Our target is a Yippee domain-containing protein from the plant order Lamiales, and the chain shown may be just one domain of it.

Target sequence: METTTLVRFDQNEDASFYLCRQCKTHVALQQELLHKIVHNHHGLFNNMVNVALGQNYAVVTDQITATASCINCNSNFGAKFISLKFETPAIKAGRFMIDMTNLLLWKGNRLVYAHTEEPVQNA

The binder we start from, a small helical protein: MSLEELLERVSDEEFRRDLRSPEVREEYLRRLAEALEEAEREGAEEEVELIIILAYIIVVLGMGFGDMGEEEKELLEEILRRRRRRR

Predicted starting complex, target first:
């Protein structure tokens, strides 16, 4: 990417990481996923790469989130919690809440859909 | 609607599209606030956590459709304040 230097993870047999479903830009190491929730359709991530944050949005008093999208193709992933006055064990400032249906997962030697882990067809 | 039914519907594309309507988001948040009160009375901490997560999912899905309405903000703030009171 000539205008932006994208982070790339090493693609070897020991590597597992998430990718944007639309453009396959690398977005998070597998270990950054803290929880899969709502029947594995949403994931809470500790950290991500190559993600653009949108306008900060004050949801309620002292609770700020920002939309999170692929920096390469602008596919909407979900949101990042910017500032939270009231945290839970799962929802903490700095974490991302991501729609897993918009991600793929590289599992060492093959590509799967992130939410089902079923193989991508003809991949 | 039960919490389990809502969990399944959040992944449904038609349901996610319906969340474009602030009235729909308000109705679900209202039902979540009621469920939270019941879960707190019963001491069901796992359900309390799930309800807060669902409220955030509804809000996050709705953020792409515009600013929150005042009723929606009030309902979410009520849900978060009740969680605080249990500390």
């Amino acid at each position: 990417m000539e205008t932006t230097t994208l982070v790339r993870f090493d693609q070897n047999e020991d590597a597992s990481f998430y990718l944007c479903r639309q453009c396959k830009t690398h977005v998070a190491l597998q270990q950054e996923l803290l929880h899969k929730i709502v029947h594995n359709h949403h994931g809470l991530f500790n950290n991500m790469v190559n993600v653009a944050l949108g306008q900060n949005y004050a949801v309620v008093t002292d609770q700020i989130t920002a939309t999170a999208s692929c920096i390469n193709c602008n596919s909407n992933f979900g949101a990042k919690f910017i500032s939270l006055k009231f945290e839970t064990p799962a929802i903490k400032a700095g974490r991302f809440m991501i729609d897993m249906t918009n991600l793929l997962l590289w599992k060492g030697n093959r590509l799967v859909y992130a939410h089902t882990e079923e193989p991508v067809q003809n991949a | 609607m039960s919490l389990e039914e809502l969990l399944e519907r959040v992944s449904d594309e038609e349901f996610r599209r319906d969340l474009r309507s602030p009235e729909v988001r308000e109705e679900y948040l209202r039902r979540l606030a009621e469920a939270l009160e019941e879960a707190e009375r019963e001491g069901a901490e796992e359900e309390v956590e799930l309800i807060i997560i669902l409220a955030y999912i509804i809000v996050v899905l709705g953020m792409g459709f515009g600013d929150m309405g005042e009723e929606e903000k009030e309902l979410l703030e009520e849900i978060l304040r009740r969680r605080r009171r249990r500390r």

Nobody has measured binding here: every structure and every outcome you'll hear about is computed by a structure prediction model.

## Step 1: E8->A and R16->W

Two mutations go in together. E8, on the binder's first helix, sits only loosely near the target's H39. R16, on the second helix, forms a salt bridge with the target's D99. Swap in E8->A and R16->W and the binder ends up, by prediction, a weaker binder. The working design stays as it was. The model can't settle where either new residue goes. A likely factor is charge: tryptophan has no positive charge to offer D99. But the mutations came as a pair, so we can't divide the blame.

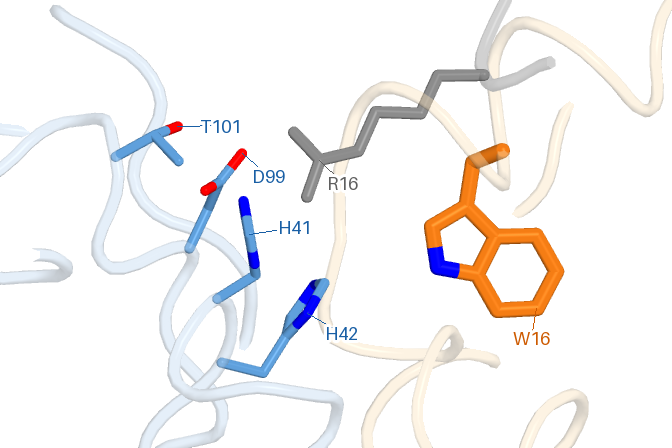
R16->W on the binder, laid onto the earlier design's pose, with the old side chain gray, the new one orange, and the target's H41, H42, D99 and T101 blue. The close-ups each come from a single predicted structure, whose polar contacts are dashed; the text follows the consensus of the predictions, so the two can differ.

## Step 2: S11->G

A change is made to the binder: S11->G. This serine is on the first helix, resting against the target's H41. The predicted outcome for binding is no change, and the working design keeps its serine. G11 sits only loosely near H41, and elsewhere the binder's V59 and M63 give up a few contacts. Serine's side chain is small, so there was probably little to lose by removing it.

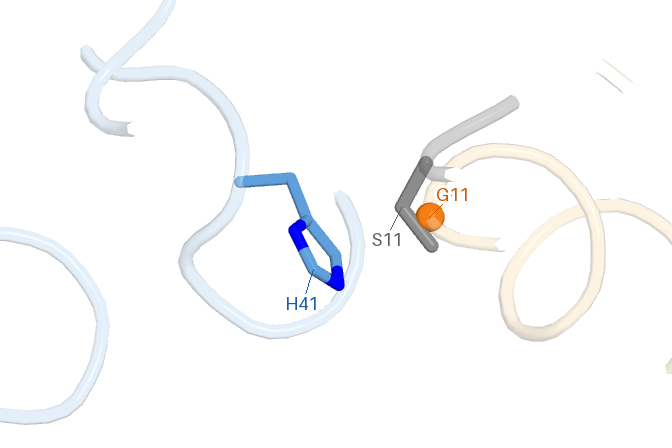
S11->G on the binder, beside the target's H41.

## Step 3: L80->A

Now the fifth helix, where the binder's L80 lies against the target's Q63. The mutation is L80->A. The predicted affinity of the L80->A variant, set against the working design, comes out behind. Leucine stays. The model gives no dependable placement for A80. Alanine is much smaller and offers less nonpolar surface, which probably explains at least part of the loss.

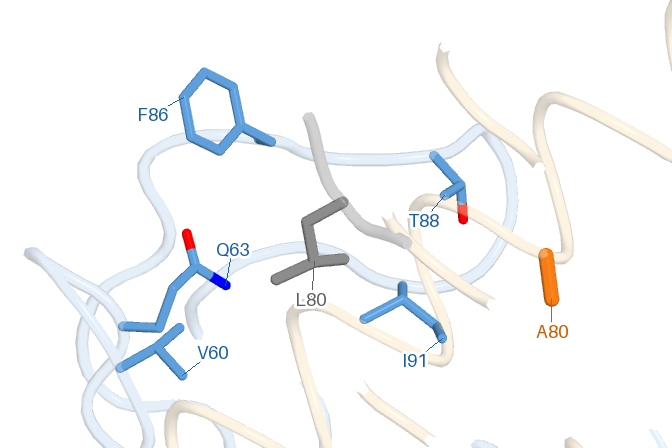
L80->A on the binder, laid onto the earlier design's pose, with the target's V60, Q63, F86, T88 and I91.

## Step 4: R87->I

R87 is the binder's very last residue, in a loose tail with no lasting contact to the target. Swap in R87->I and the binder ends up, as modelled, binding just like the working design, which goes on unchanged. I87 finds no lasting contact either. A residue that doesn't engage the target before or after the swap probably has little influence on binding.

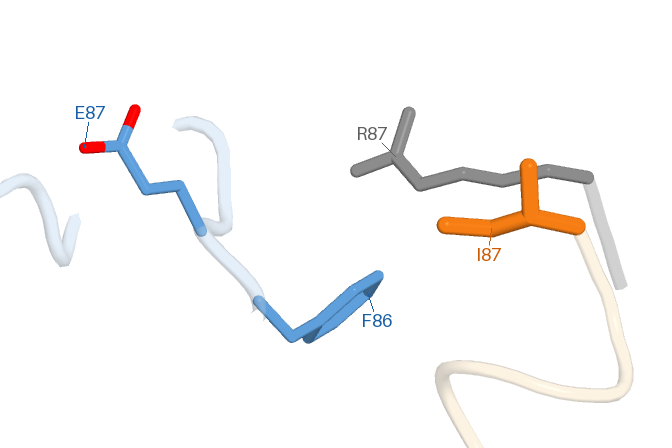
R87->I on the binder, with the target's F86 and E87.

## Step 5: E77->F

A change is made to the binder: E77->F. E77 is on the fifth helix, against the target's V60. The predicted outcome for binding is a decline, so glutamate stays. We get no reliable position for F77. You might expect an aromatic ring to enjoy a valine neighbor, but this swap also adds bulk and removes a charge. Either could be the trouble, and the contacts don't tell us which.

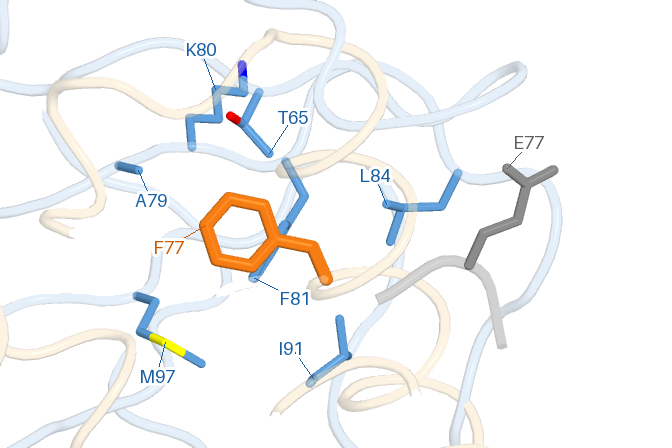
E77->F on the binder, laid onto the earlier design's pose, with the target's T65, A79, K80, F81, L84, I91 and M97.

## Step 6: K73->E

Still on the fifth helix, K73 lies loosely alongside the target's V59 and V60. The mutation is K73->E, which turns a positive charge into a negative one. The expected affinity of the K73->E variant, set against the working design, comes out behind. Lysine stays. E73 has no trustworthy placement. The charge reversal is the obvious suspect, but the contacts show no charged partner for K73, so hold that idea lightly.

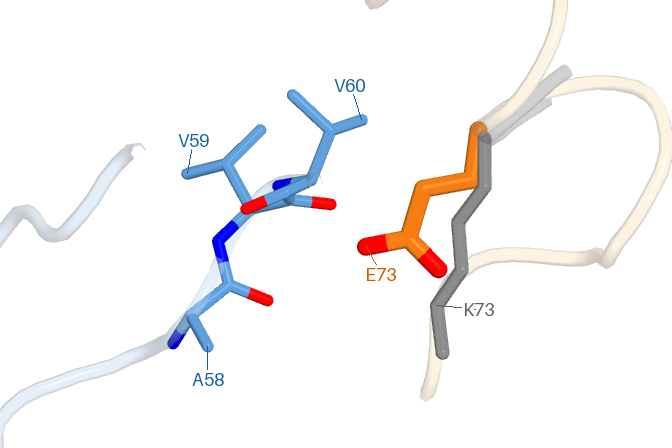
K73->E on the binder, laid onto the earlier design's pose, with the target's A58, V59 and V60.

## Step 7: V10->I

Back to the first helix, where the binder's V10 leans on the target's V38. Swap in V10->I and the binder ends up, by prediction, binding just like the working design, which keeps valine for now. I10 leans on V38 too. Both side chains are nonpolar and differ by a single carbon, so it makes sense that one can stand in for the other.

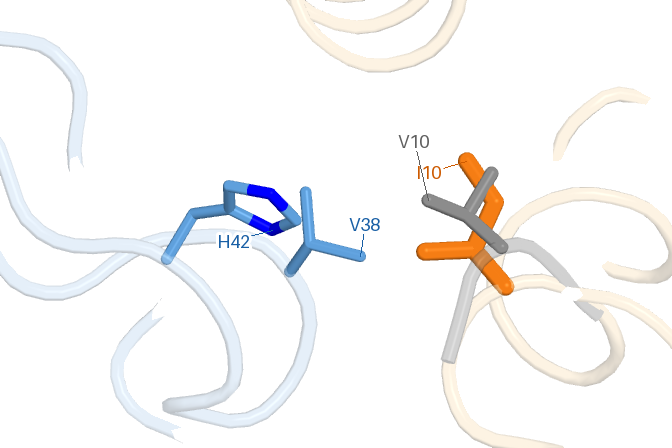
V10->I on the binder, with the target's V38 and H42.

## Step 8: V60->A

A change is made to the binder: V60->A. This valine is on the fourth helix, up against the target's G78 and A79. The modelled outcome for binding is a decline, and the working design holds on to valine. The model has no clear position for A60. Alanine is nonpolar as well, so the likely problem is size: it has less surface to put against the target.

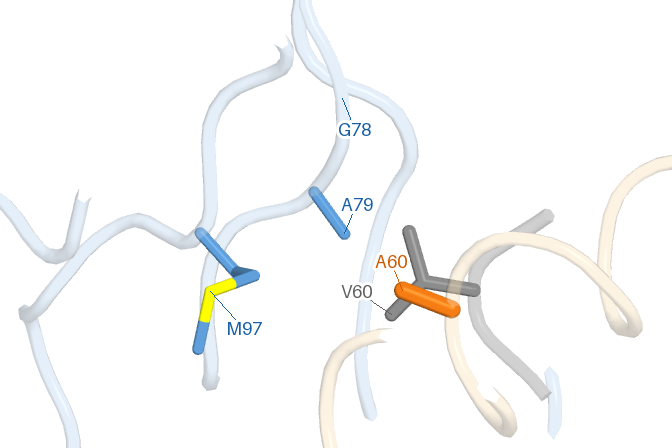
V60->A on the binder, with the target's G78, A79 and M97.

## Step 9: Y56->W

Also on the fourth helix, the binder's Y56 has a hydrogen bond to the target's Q63 and touches F81, I91 and M97. The mutation is Y56->W. The predicted affinity of the Y56->W variant, set against the working design, comes out far ahead. W56 is carried forward. The hydrogen bond goes, but W56 keeps F81, I91 and M97 and adds the target's V59, T65 and L84. Neighboring binder contacts shift too, some gained and some lost. Tryptophan's larger aromatic surface probably suits this mostly nonpolar patch.

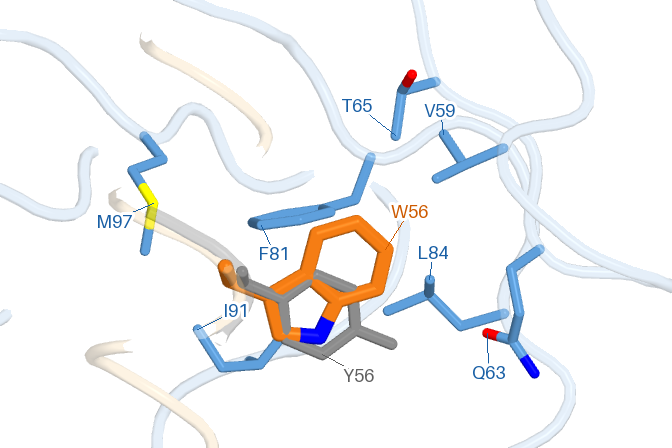
Y56->W on the binder, with the target's V59, Q63, T65, F81, L84, I91 and M97.

## Step 10: R84->L

R84 is near the end of the fifth helix and, in the working design, has no lasting contact with the target. Swap in R84->L and the binder ends up, by prediction, binding just like the working design. Arginine stays. L84 on the binder makes no lasting contact either. Two contacts disappear elsewhere, M63 to the target's A79 and M68 to its V59, without a visible cost.

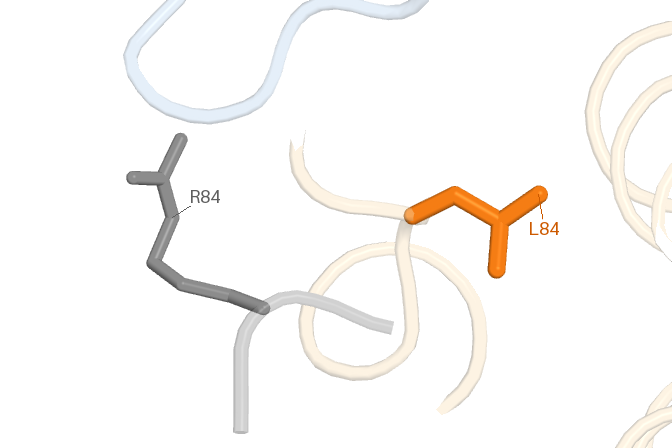
R84->L, with the old binder laid onto the new pose and no target residue close enough to be drawn.

## Step 11: L7->K

A change is made to the binder: L7->K. L7 is on the first helix, only loosely near the target's H39. The predicted outcome for binding is no change, and leucine stays. K7 is just as loosely placed, near V38 and H39. Farther off, the binder's K73 trades a hydrogen bond to the target's Y57 for contact with V60. With so light a touch at position 7, side-chain polarity probably matters little.

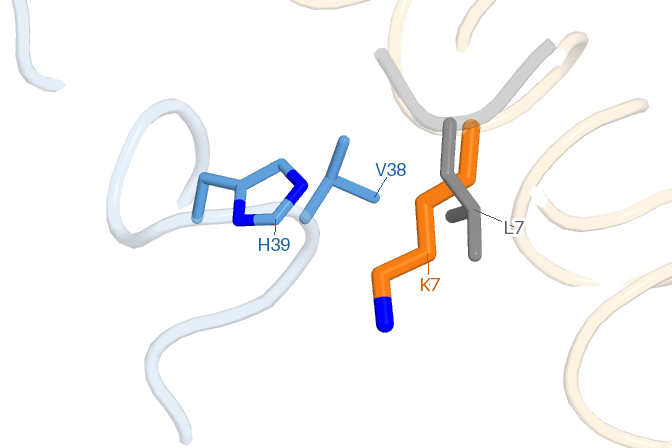
L7->K on the binder, with the target's V38 and H39.

## Step 12: I58->V

I58 is on the fourth helix but has no lasting contact with the target. The mutation is I58->V, a trim of one carbon. The predicted affinity of the I58->V variant, set against the working design, comes out ahead. V58 is carried forward. Why does it help? V58 doesn't contact the target either, and no other contact changes. The contacts simply don't explain this one.

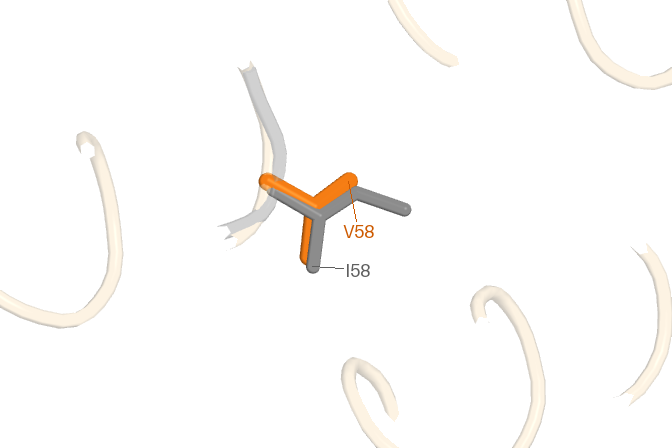
I58->V on the binder, with no target residue close enough to be drawn.

## Step 13: W56->V

We return to position 56, where the binder's W56 now touches the target's Q63, T65, F81, L84, I91 and M97. Swap in W56->V and the binder ends up, as modelled, a far weaker binder. Tryptophan stays. The model can't place V56 with any assurance. Valine is nonpolar, but it is small and has no ring, so it probably can't cover the surface that tryptophan does.

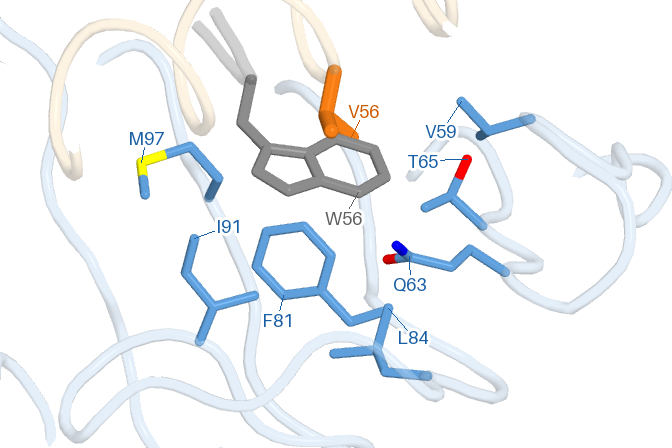
W56->V on the binder, with the target's V59, Q63, T65, F81, L84, I91 and M97.

## Step 14: V10->I and R83->Y

A change is made to the binder: V10->I together with R83->Y. V10 leans on the target's V38, while R83, on the fifth helix, has no lasting contact. The predicted outcome for binding is an improvement, and both mutations are carried forward. Y83 now rests on the target's T88, I10 is only loosely near V38, and the binder's I53 picks up A90. V10->I alone made no difference in an earlier background, which hints that Y83 matters more. That's a hint, not a proof.

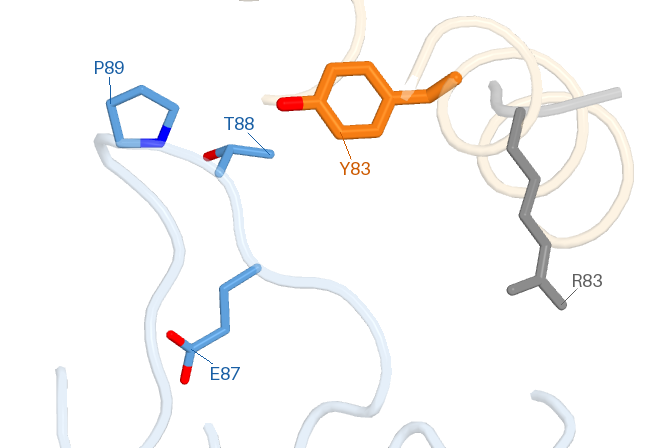
R83->Y, with the old binder laid onto the new pose, and the target's E87, T88 and P89.

## Step 15: L7->K

Position 7 again, in a new background: the binder's L7 now sits firmly against the target's V38 and H39. The mutation is L7->K. The expected affinity of the L7->K variant, set against the working design, comes out even. Leucine stays. K7 is only loosely near V38, and the binder's I57 loses V38 while S11 gains H41. That gain may offset some of the loss.

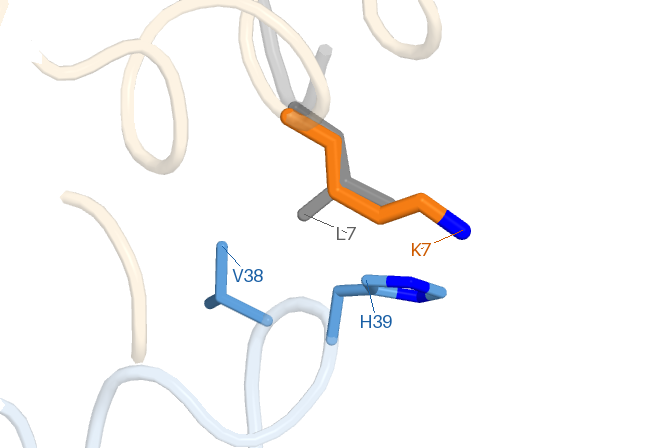
L7->K on the binder, with the target's V38 and H39.

## Step 16: S11->G

The binder's S11 now touches the target's H39, and its backbone hydrogen-bonds to H41. Swap in S11->G and the binder ends up, by prediction, binding just like the working design, which keeps serine. G11 loses the contact with H39 but keeps the hydrogen bond to H41. That bond comes from the backbone, so it doesn't need serine's side chain.

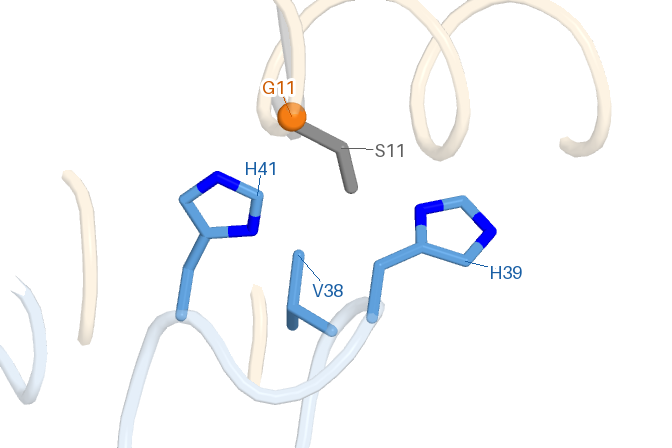
S11->G on the binder, with the target's V38, H39 and H41.

## Step 17: G62->I and R84->E

A change is made to the binder: G62->I together with R84->E. G62, on the fourth helix, has no lasting contact. R84 touches the target's F86 and lies near K85, a like charge. The predicted outcome for binding is a decline, and neither mutation is kept. E84 still touches F86, and its negative charge should suit K85 better. Elsewhere, though, the binder's L80 loses Q63 and K73 loses its hydrogen bond to Y57. Which mutation is responsible, we can't say.

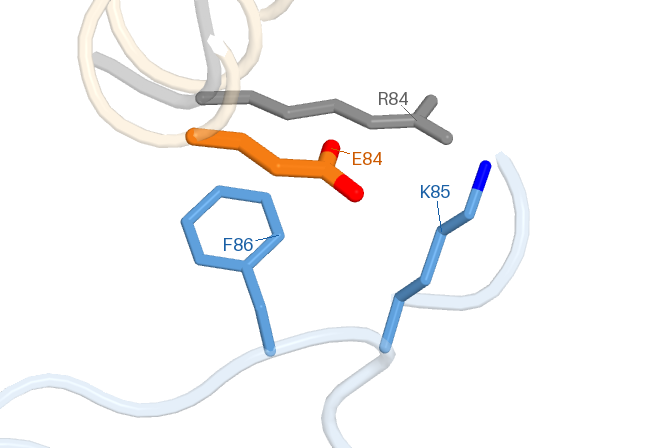
R84->E on the binder, with the target's K85 and F86.

## Step 18: G64->N

G64, at the end of the fourth helix, is loosely near the target's N76. The mutation is G64->N. The predicted affinity of the G64->N variant, set against the working design, comes out even, and glycine stays. N64 does reach a new neighbor, the target's G78. Glycine has almost no side chain to offer, so the extra contact is no surprise, but it brings no predicted benefit.

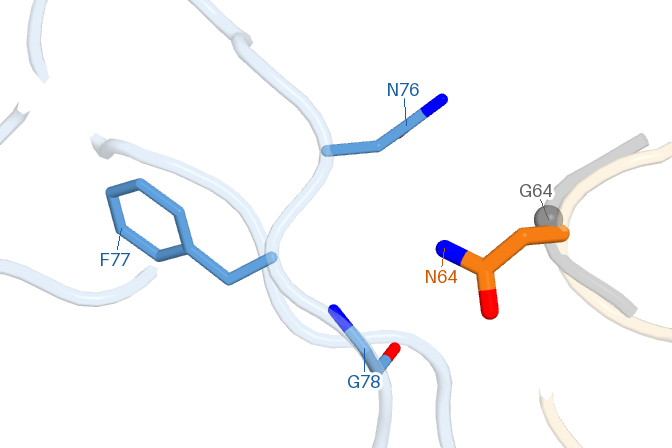
G64->N on the binder, with the target's N76, F77 and G78.

## Step 19: V60->L

The binder's V60 now touches the target's G78, A79 and M97. Swap in V60->L and the binder ends up, as modelled, binding just like the working design. Valine stays. L60 gives up G78 and gains T65 and F81, while the binder's I53, W56 and I57 each lose a contact. Leucine's extra reach and those losses may roughly cancel.

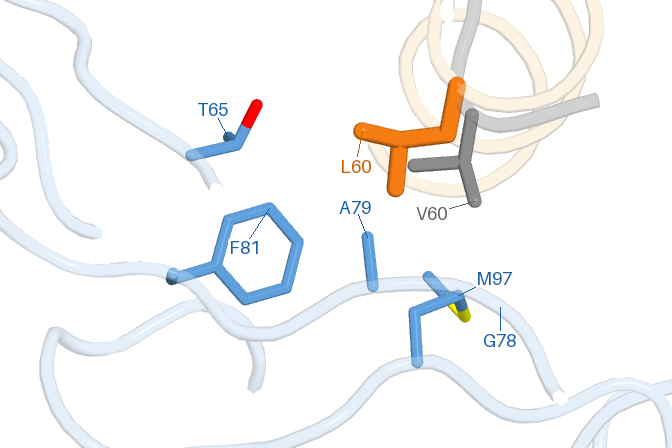
V60->L on the binder, with the target's T65, G78, A79, F81 and M97.

## Where we end up

The best design overall is the one from Step 14, with V10->I, Y56->W, I58->V and R83->Y. It is predicted to bind far better than the starting binder.

Final binder sequence: MSLEELLERISDEEFRRDLRSPEVREEYLRRLAEALEEAEREGAEEEVELIIILAWIVVVLGMGFGDMGEEEKELLEEILRRYRRRR

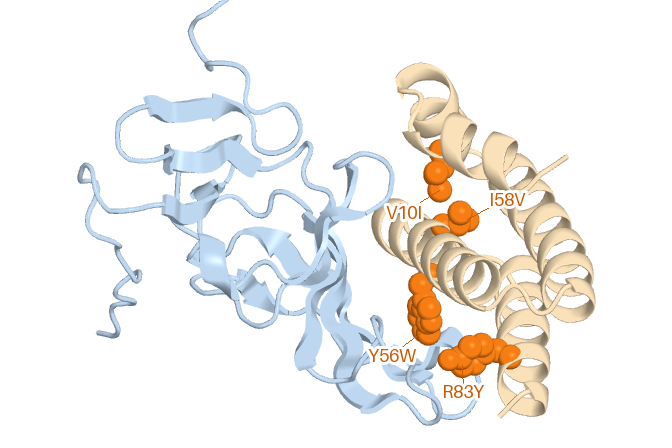
The whole final complex, with the target pale blue, the binder pale orange, and the side chains that differ from the start shown as orange spheres.

## What this target wants

The predictions favor a large aromatic side chain at binder position 56, facing the target's F81, L84, I91 and M97. Tryptophan does best, tyrosine is well behind, and valine is far worse than tryptophan. Next door, position 60 favors a nonpolar side chain with some size: valine and leucine come out even, alanine falls short. On the fifth helix, keep leucine at 80 rather than alanine.

Charge calls for more caution. Arginine at 16 pairs with the target's D99, and losing it coincided with a decline, though E8 changed too. Lysine at 73 is favored over glutamate, and glutamate at 77 over phenylalanine, for reasons the contacts leave open.

Tyrosine at 83, resting on T88, looks promising, but it arrived alongside I10. Valine at 58 helps without explanation. The pair I62 and E84 is best avoided until someone tests them apart.

Positions 7, 11, 64 and 87 are forgiving of the swaps tried, as is position 10 when valine becomes isoleucine, and 84 when arginine becomes leucine. If you need to adjust something else about the binder, those are the predicted places to start.